Antibody Fv design against an Actinomycetes tautomerase

The target was a tautomerase from Actinomycetes: MPFVRITLSSDRPEPMRAAVAEGVRSALVSAIGVPPDDRFLIVDAQPATAFHVDRHFLDGDRRDPVVVEITLTHGRTRDMKLALYQTIVANLSEVGVRPDDVLIMLHETGREDWSLGGGKTQLLDEDLIRKHGWSPPEA

The starting Fv, numbered sequentially along each chain, was: VH: QVELVQSGAEVKKPGESLKISCKGSGYSFSSNWIGWVRQAPGKGLEWMGIIYPGNSDTRYSPSFQGQVTISADKSISTAYLQWSSLKASDTAMYYCATQLYEQVPLAYWGQGTLVTVSS VL: DIALTQPASVSGSPGQSITISCTGTSSDIGLLLLISWYQQHPGKAPKLMIYDASERPSGVSNRFSGSKSGNTASLTISGLQAEDEADYYCSSYTPIKFRYVFGGGTKLTVL

Predicted structure:
């Protein structure tokens, strides 16, 4: 049940921006087992001049950044996270995004930090967790 | 408790069709990927493919693409593996196995269905 | 494509520690492999023993441990017992290709 914010230049064509969103969604499914029917993301297109990213940080070359922020609950292993980053980069490369342009950040939360409607805390409901295949409650 | 129950053993001749089944219970069948694994007699495990029953998204191993059909009926929590024309080399044990709880390893396995194809 | 190489057999005496190796091929080495280990007794379905290279499912004895370094994953069984005699398979999952691959399996004999 991750929530995703993708920030990229509005100079990138709308079909490409949509393909980027699908590439990230698909990576969540394949790399960390998010159900394919779960879709919670925003594509935030900004003027290219809004991006203040160090072009050569860590010997990279960032020409047209795509910033992917993913908020999700704790419980994924280091290997799952690394697989997620690599899968996102590979999927986005297939649609024309340079690997060096992809920046990814994870924001891990507790289950109590989510209200998904009606002011309710759905991620604390064990029946809903089992129904949707989310991570089991932490012991 | 998660349980995967497969259909019974099959004895077939080359050229015949076959559809075997795997019924899941104790979890949300439609919201979890379920796959098929082959094991020829005395041989190792081979992944065949996987399906998401909620939308029928299906992924095949290159070795099995076009050789079998994987399908699911989410209304009865059942996955299927199907051949249109069996070969003697299809003689094997076939397991279904599922991912659960936002995990990618195949955590729960059916008991297996032995398929024997001989003239 | 990724191929996983395991020794055909290993053996040990009760109480010893043994290690089973699983080595992947190189062309996708920059991609993270999500490594699992399965135990299979004769006539039984495989049982997941280790996932994500080193994580142990609930109900699996802590005598089983996993590690990964470079292109090689290892399953270590400490305090070897007679019931550990089985076939052991490593498996990789490659999310980019949405693909599972199994190693050839290792027969563990407890002498």
């Amino acid at each position: 049940m991750p929530f995703v914010r993708i920030t990229l230049s509005s100079d990138r064509p709308e079909p490409m921006r949509a393909a980027v969103a699908e590439g990230v969604r698909s990576a969540l499914v394949s790399a960390i087992g998010v159900p394919p029917d779960d879709r919670f993301l925003i594509v935030d297109a900004q003027p290219a001049t809004a991006f203040h990213v160090d072009r050569h940080f860590l010997d990279g070359d960032r020409r047209d950044p795509v910033v992917v922020e993913i908020t999700l609950t704790h419980g994924r292993t280091r290997d799952m996270k690394l697989a997620l980053y690599q899968t996102i980069v590979a999927n986005l490369s297939e649609v024309g995004v340079r690997p060096d342009d992809v920046l990814i950040m994870l924001h891990e939360t507790g289950r109590e930090d989510w209200s998904l409607g009606g002011g309710k805390t759905q991620l604390l409901d064990e029946d809903l967790i089992r129904k949707h295949g989310w991570s089991p409650p932490e012991a | 408790q998660v349980e995967l129950v497969q259909s019974g053993a099959e004895v077939k001749k080359p050229g015949e069709s076959l559809k075997i089944s795997c019924k899941g219970s104790g979890y949300s069948f439609s919201s979890n990927w379920i796959g098929w694994v082959r094991q020829a007699p005395g041989k190792g495990l081979e992944w065949m493919g996987i399906i998401y029953p909620g939308n029928s998204d299906t992924r095949y191993s290159p070795s099995f693409q076009g050789q079998v059909t994987i399908s699911a009926d989410k209304s009865i929590s059942t996955a299927y593996l199907q051949w249109s024309s069996l070969k003697a080399s299809d003689t094997a044990m076939y397991y279904c196995a599922t991912q659960l709880y936002e995990q990618v390893p195949l955590a729960y396995w059916g008991q297996g269905t032995l398929v024997t194809v001989s003239s | 494509d990724i191929a996983l190489t395991q020794p055909a057999s290993v053996s040990g005496s009760p109480g010893q520690s043994i290690t089973i190796s699983c080595t992947g091929t190189s062309s996708d080495i920059g991609l993270l492999l999500l490594i699992s280990w399965y135990q299979q007794h004769p006539g039984k379905a495989p049982k997941l023993m280790i996932y994500d290279a080193s994580e142990r499912p609930s109900g699996v004895s802590n005598r089983f441990s996993g590690s990964k370094s470079g292109n090689t994953a290892s399953l270590t069984i400490s305090g070897l017992q007679a019931e550990d005699e089985a076939d052991y398979y490593c498996s990789s999952y490659t999310p980019i290709k949405f693909r599972y691959v199994f190693g050839g399996g290792t027969k563990l004999t407890v002498l």

All structures and affinity changes here came from a model's prediction of each variant's interface, not from measurement.

The first candidate changed N to D at heavy position 55, E to F at heavy 102 and F to Q at light 98. Heavy N55 had grazed target P36 and D37, and light F98 lay against target S30. Heavy E102 had touched target G33, hydrogen-bonded to the M1 backbone and formed a salt bridge with R76. The combination was expected to reduce affinity sharply. No reliable binding mode emerged; losing the polar partner of target R76 may have contributed.

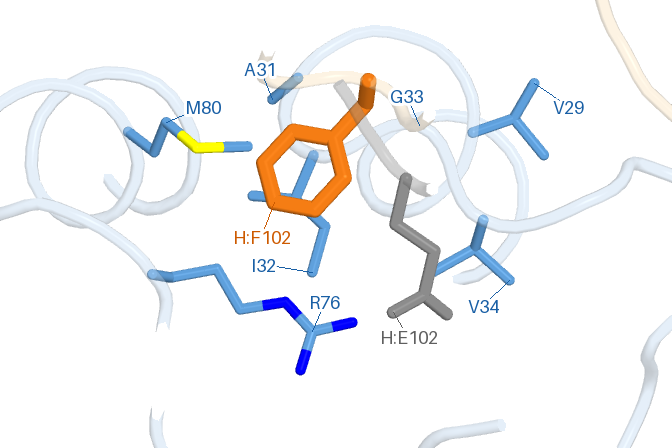
Heavy E102F overlaid on the earlier pose near target G33 and R76, with the old side chain gray, the new one orange and target residues blue. Each close-up shows one of several predicted models, with close polar atoms joined by dashes; a bond that most other predictions lack is treated as absent in the text.

Next came L to V at light position 31, where leucine just reached target Q86. Predicted affinity was essentially unchanged. Valine made the same marginal contact, and the starting design remained the current lead.

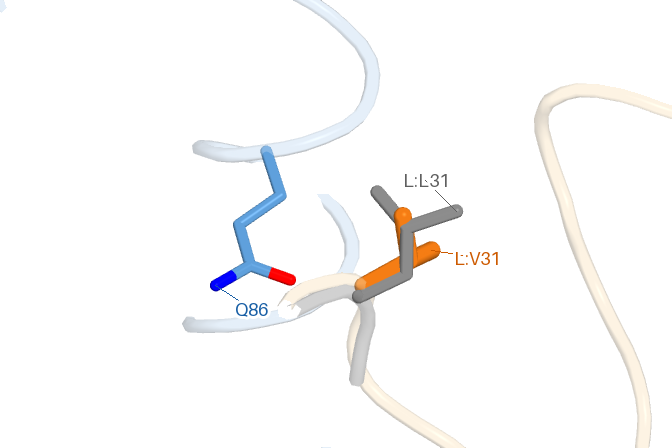
Light L31V beside target Q86.

N to H at heavy position 32 altered a residue that brushed target G133. This was expected to leave affinity about the same. Histidine also only skimmed that glycine, while heavy Y52 lost contact with target D37. The mutation was not kept.

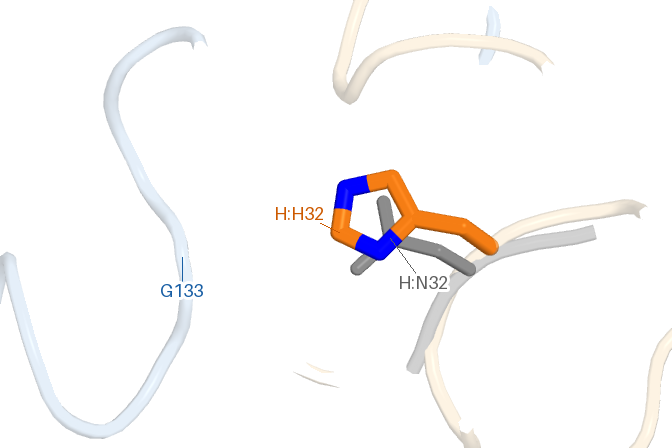
Heavy N32H beside target G133.

P to R at light position 95 replaced a proline nestled against target S30, A31 and T87, its backbone hydrogen-bonded to S30. The mutation was expected to reduce affinity greatly. The antibody could not be placed confidently, probably because a long, charged side chain fitted poorly against these helical residues.

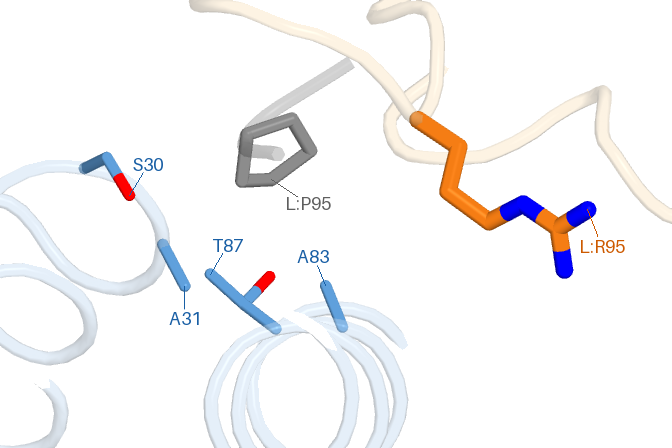
Light P95R overlaid on the earlier pose near target S30, A31 and T87.

Another candidate combined E to Q at heavy position 102, L to G at light 32 and L to N at light 33. The glutamate had paired with target R76; light L32 had rested on target D79, L82 and A83, and light L33 had grazed that same aspartate. Together they were expected to enhance affinity, and this became the current lead. Heavy Q102 hydrogen-bonded to target R76 and touched G33 and P35, suggesting that a neutral amide could serve there. Light G32 and N33 made little contact, light L31 settled against target Q86, and light K68 lost its salt bridge to target D79. No single mutation could be credited.

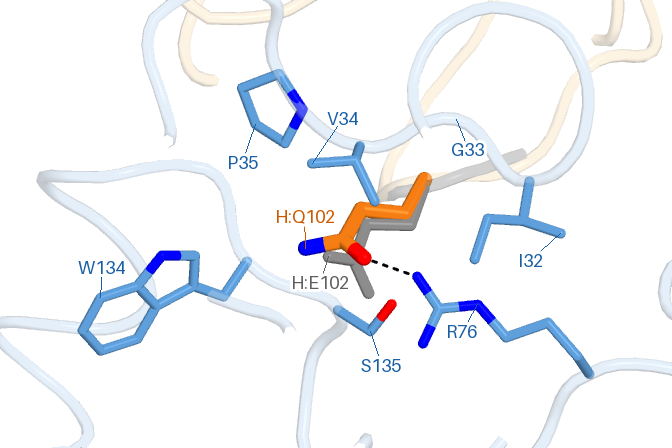
Heavy E102Q among target G33, P35 and R76.

P to S at light position 95 removed the ring that sat against target S30, A31 and T87. This was expected to reduce affinity and was dropped. Serine kept the backbone bond and hydrogen-bonded to target T87, while contacts elsewhere were both gained and lost. Proline's rigidity and nonpolar surface were probably worth more than the added bond.

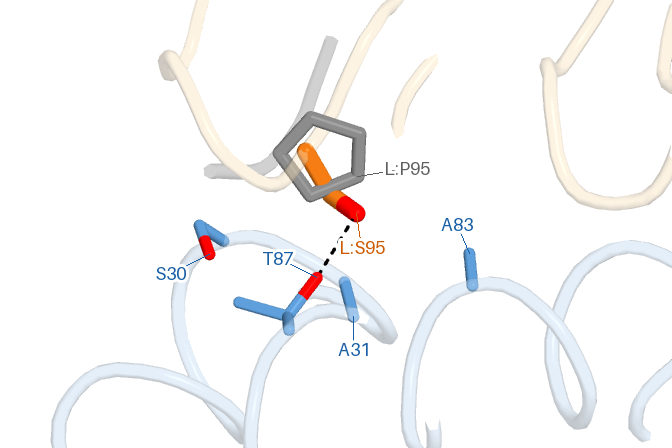
Light P95S near target S30, A31 and T87.

P to A at heavy position 105 changed a CDR-H3 residue with no persistent target contact. It was expected to enhance affinity and joined the current lead. Alanine made no lasting contact either, but heavy V2 and L100 reached target P137, and heavy Y101 hydrogen-bonded to target R111, while heavy Q102 let go of target G33 and R76. Removing the proline may have let the loop settle differently.

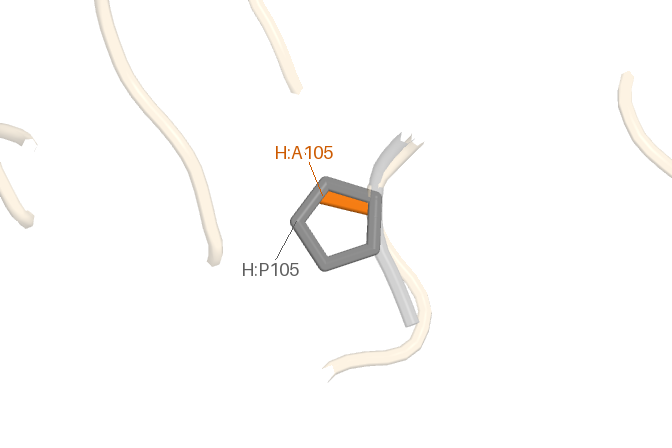
Heavy P105A, with no target residue close enough to draw.

S to G at heavy position 31 removed a side chain that skimmed target H132. Predicted affinity hardly moved, and serine stayed. Glycine made no consistent contact, heavy S28 lost its bond to the target K131 backbone, and heavy L100 left target P137, suggesting that these contacts mattered little.

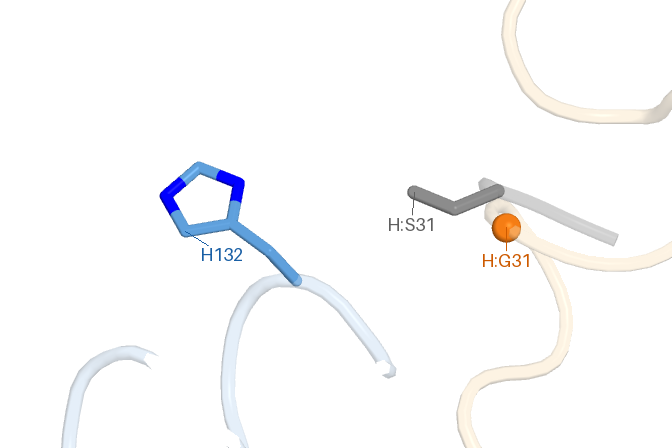
Heavy S31G beside target H132.

The next candidate made Y to H at heavy position 52, Y to N at heavy 101, L to M at light 31 and T to S at light 94. Heavy Y52 had touched target P35 and P36 and hydrogen-bonded to D37. Heavy Y101 had lain along target W134 to P136, bonding to R111 and the W134 backbone. Light L31 had touched target Q86, and light T94 had no regular partner. The set was expected to enhance affinity and became the current lead. Heavy H52 kept target P36, heavy N101 touched target P136 and bonded through its backbone to S135, and light M31 spanned target L82 and Q86. Light S94 stayed uninvolved. Heavy Q102 regained target G33 and R76, and heavy S31 bonded to the target K131 backbone, so better seating of the loops may have explained the gain.

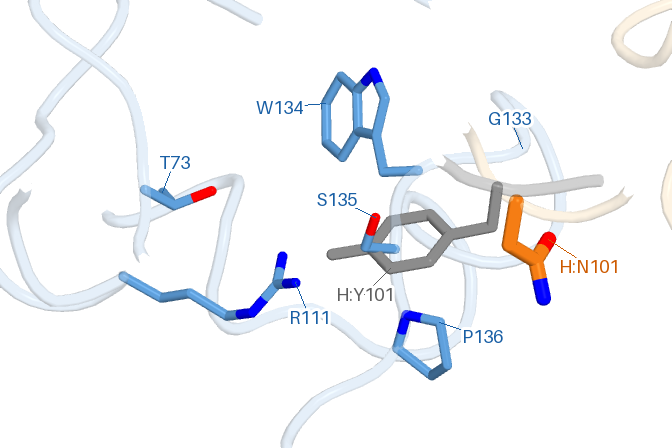
Heavy Y101N near target R111, W134, S135 and P136.

Three light-chain mutations followed: Y to L at position 51, D to I at 52 and E to D at 55. All three original residues had met target T77, the tyrosine only faintly; light D52 hydrogen-bonded to it and also touched target M80. They were expected to reduce affinity substantially. Light I52 lay against target T77, D79 and M80 without the hydrogen bond, and the other two drew back. A loosened polar hold on that threonine was a plausible cause.

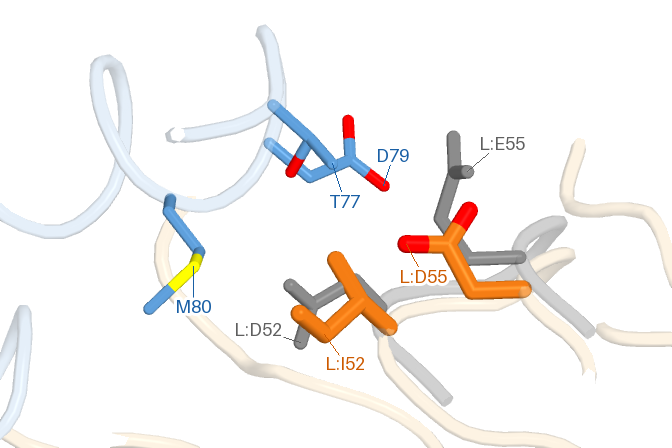
Light D52I and E55D near target T77, D79 and M80.

Q to L at heavy position 102 came with M to W at light 31 and D to T at light 52. The glutamine had hydrogen-bonded to target R76 and S135, the methionine had covered target L82 and Q86, and the aspartate had held target T77. A large reduction in affinity was predicted. Both light replacements kept their partners, but heavy L102 could only lean on target R76 and S135. Its lost hydrogen bonds were the likeliest explanation, though that mutation was not isolated.

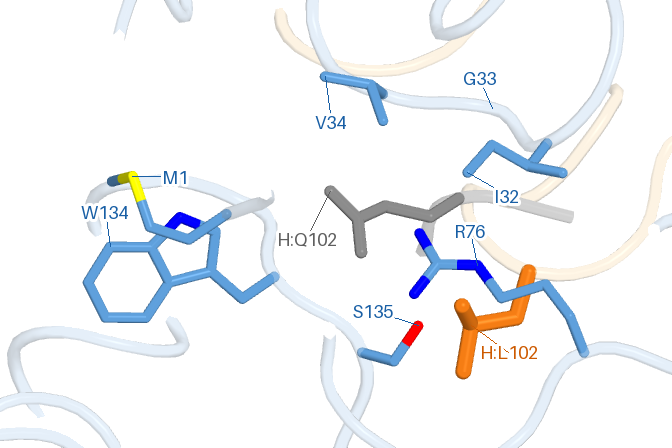
Heavy Q102L near target R76, W134 and S135.

H to Y at heavy position 52 restored the original residue where histidine touched target P36. No real affinity change was expected, and histidine stayed. Tyrosine rested on the same proline, so either ring apparently sufficed.

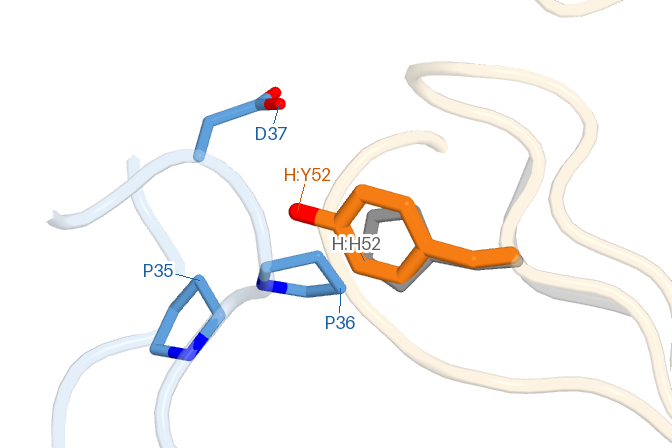
Heavy H52Y near target P35, P36 and D37.

Another candidate made N to Y at heavy position 101, Q to L at heavy 102, I to N at light 96 and F to S at light 98. The heavy pair had held target R76, S135 and P136; light I96 had touched target T87 and A90, and light F98 target S30. This was expected to reduce affinity severely. The model found no convincing complex, perhaps because hydrogen bonds and hydrophobic packing were removed together.

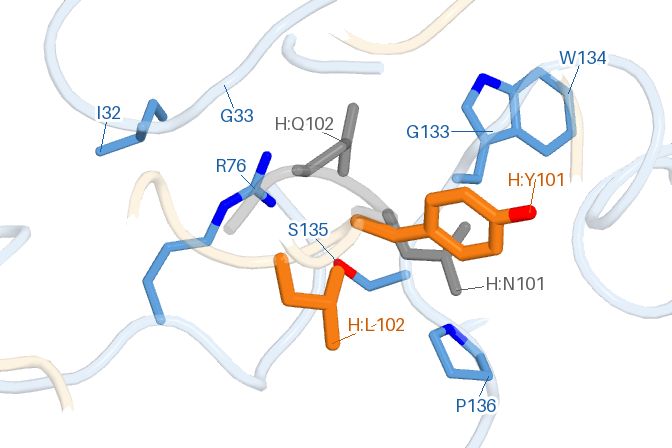
Heavy Q102L and N101Y overlaid on the earlier pose near target R76, S135 and P136.

Q to E at heavy position 102, M to L at light 31 and G to L at light 32 restored three starting residues. The glutamine had bonded to target R76 and S135, the methionine had touched target L82 and Q86, and the glycine had grazed target A83 and Q86. The trio was expected to reduce affinity markedly. Both leucines touched target Q86, and heavy E102 recovered its salt bridge but sat near target D38. Charge repulsion, renewed bulk at light 32, or both could have been responsible.

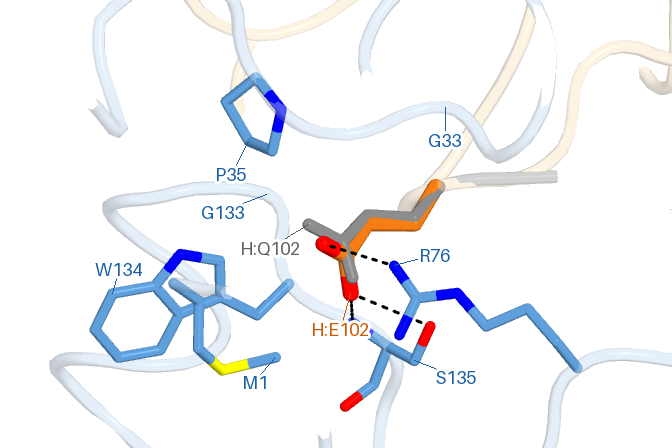
Heavy Q102E among target G33, P35, R76 and S135.

M to L at light position 31 was then made alone, at the contact with target L82 and Q86. Predicted affinity held steady, and methionine was retained. Leucine reached both residues, which pointed to heavy 102 or light 32 as the source of the preceding loss.

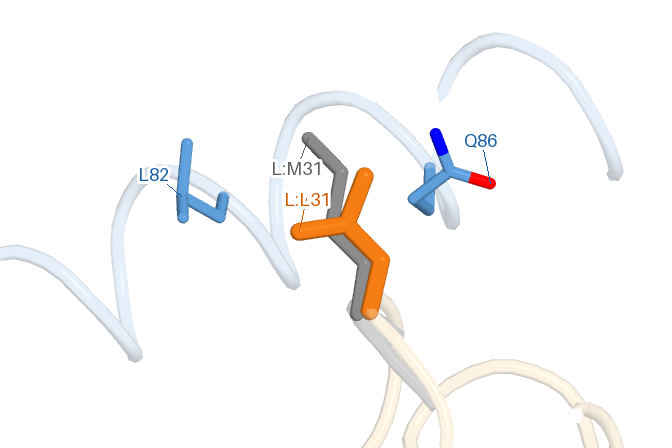
Light M31L beside target L82 and Q86.

D to G at light position 52 removed the side chain that bonded to target T77 and touched M80. It was expected to reduce affinity. Glycine merely brushed target D79, and two heavy-chain hydrogen bonds also disappeared, suggesting that the aspartate helped position the wider interface.

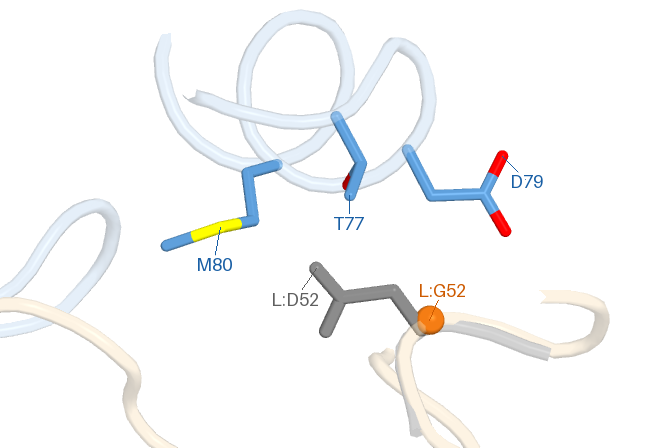
Light D52G near target T77, D79 and M80.

Y to R at light position 93 replaced a tyrosine that lay on target S30 and hydrogen-bonded to its backbone. This was expected to reduce affinity steeply. No dependable complex was predicted; flexible, charged arginine presumably could not reproduce the ring's fit.

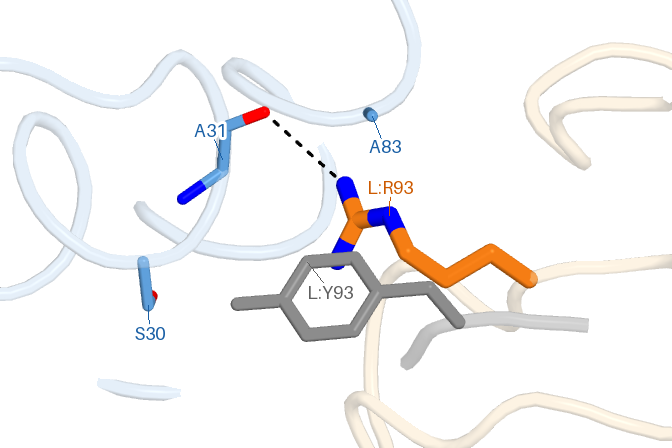
Light Y93R overlaid on the earlier pose near target S30, A31 and A83.

The best design overall carried heavy Y52H, Y101N, E102Q and P105A with light L31M, L32G, L33N and T94S. Its interface was confidently modelled, and together these mutations were expected to enhance affinity greatly over the start: VH: QVELVQSGAEVKKPGESLKISCKGSGYSFSSNWIGWVRQAPGKGLEWMGIIHPGNSDTRYSPSFQGQVTISADKSISTAYLQWSSLKASDTAMYYCATQLNQQVALAYWGQGTLVTVSS VL: DIALTQPASVSGSPGQSITISCTGTSSDIGMGNLISWYQQHPGKAPKLMIYDASERPSGVSNRFSGSKSGNTASLTISGLQAEDEADYYCSSYSPIKFRYVFGGGTKLTVL

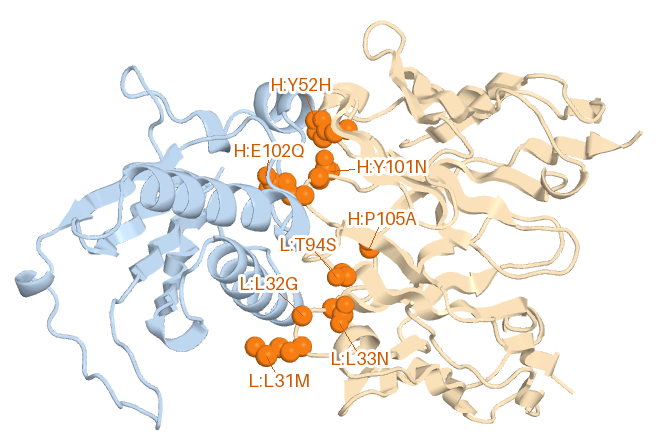
The final complex, with the target pale blue, the binder pale orange and side chains that differ from the start as orange spheres.

Against the target helices bearing S30 and T87, the predictions favored tyrosine at light 93 and proline at light 95. Hydrophobic light I96 and F98 sat alongside, though neither was tested alone. Target T77 appeared to suit a hydrogen-bonding residue such as aspartate at light 52, while target R76 and S135 suited neutral, polar glutamine at heavy 102, in a loop with alanine rather than proline at heavy 105. Heavy 52 accepted histidine or tyrosine, and light 31 methionine or leucine. The predictions argued against arginine at light 93 or 95, serine at light 95 and glycine at light 52, and, on the evidence of combined mutations only, against hydrophobic or acidic residues at heavy 102.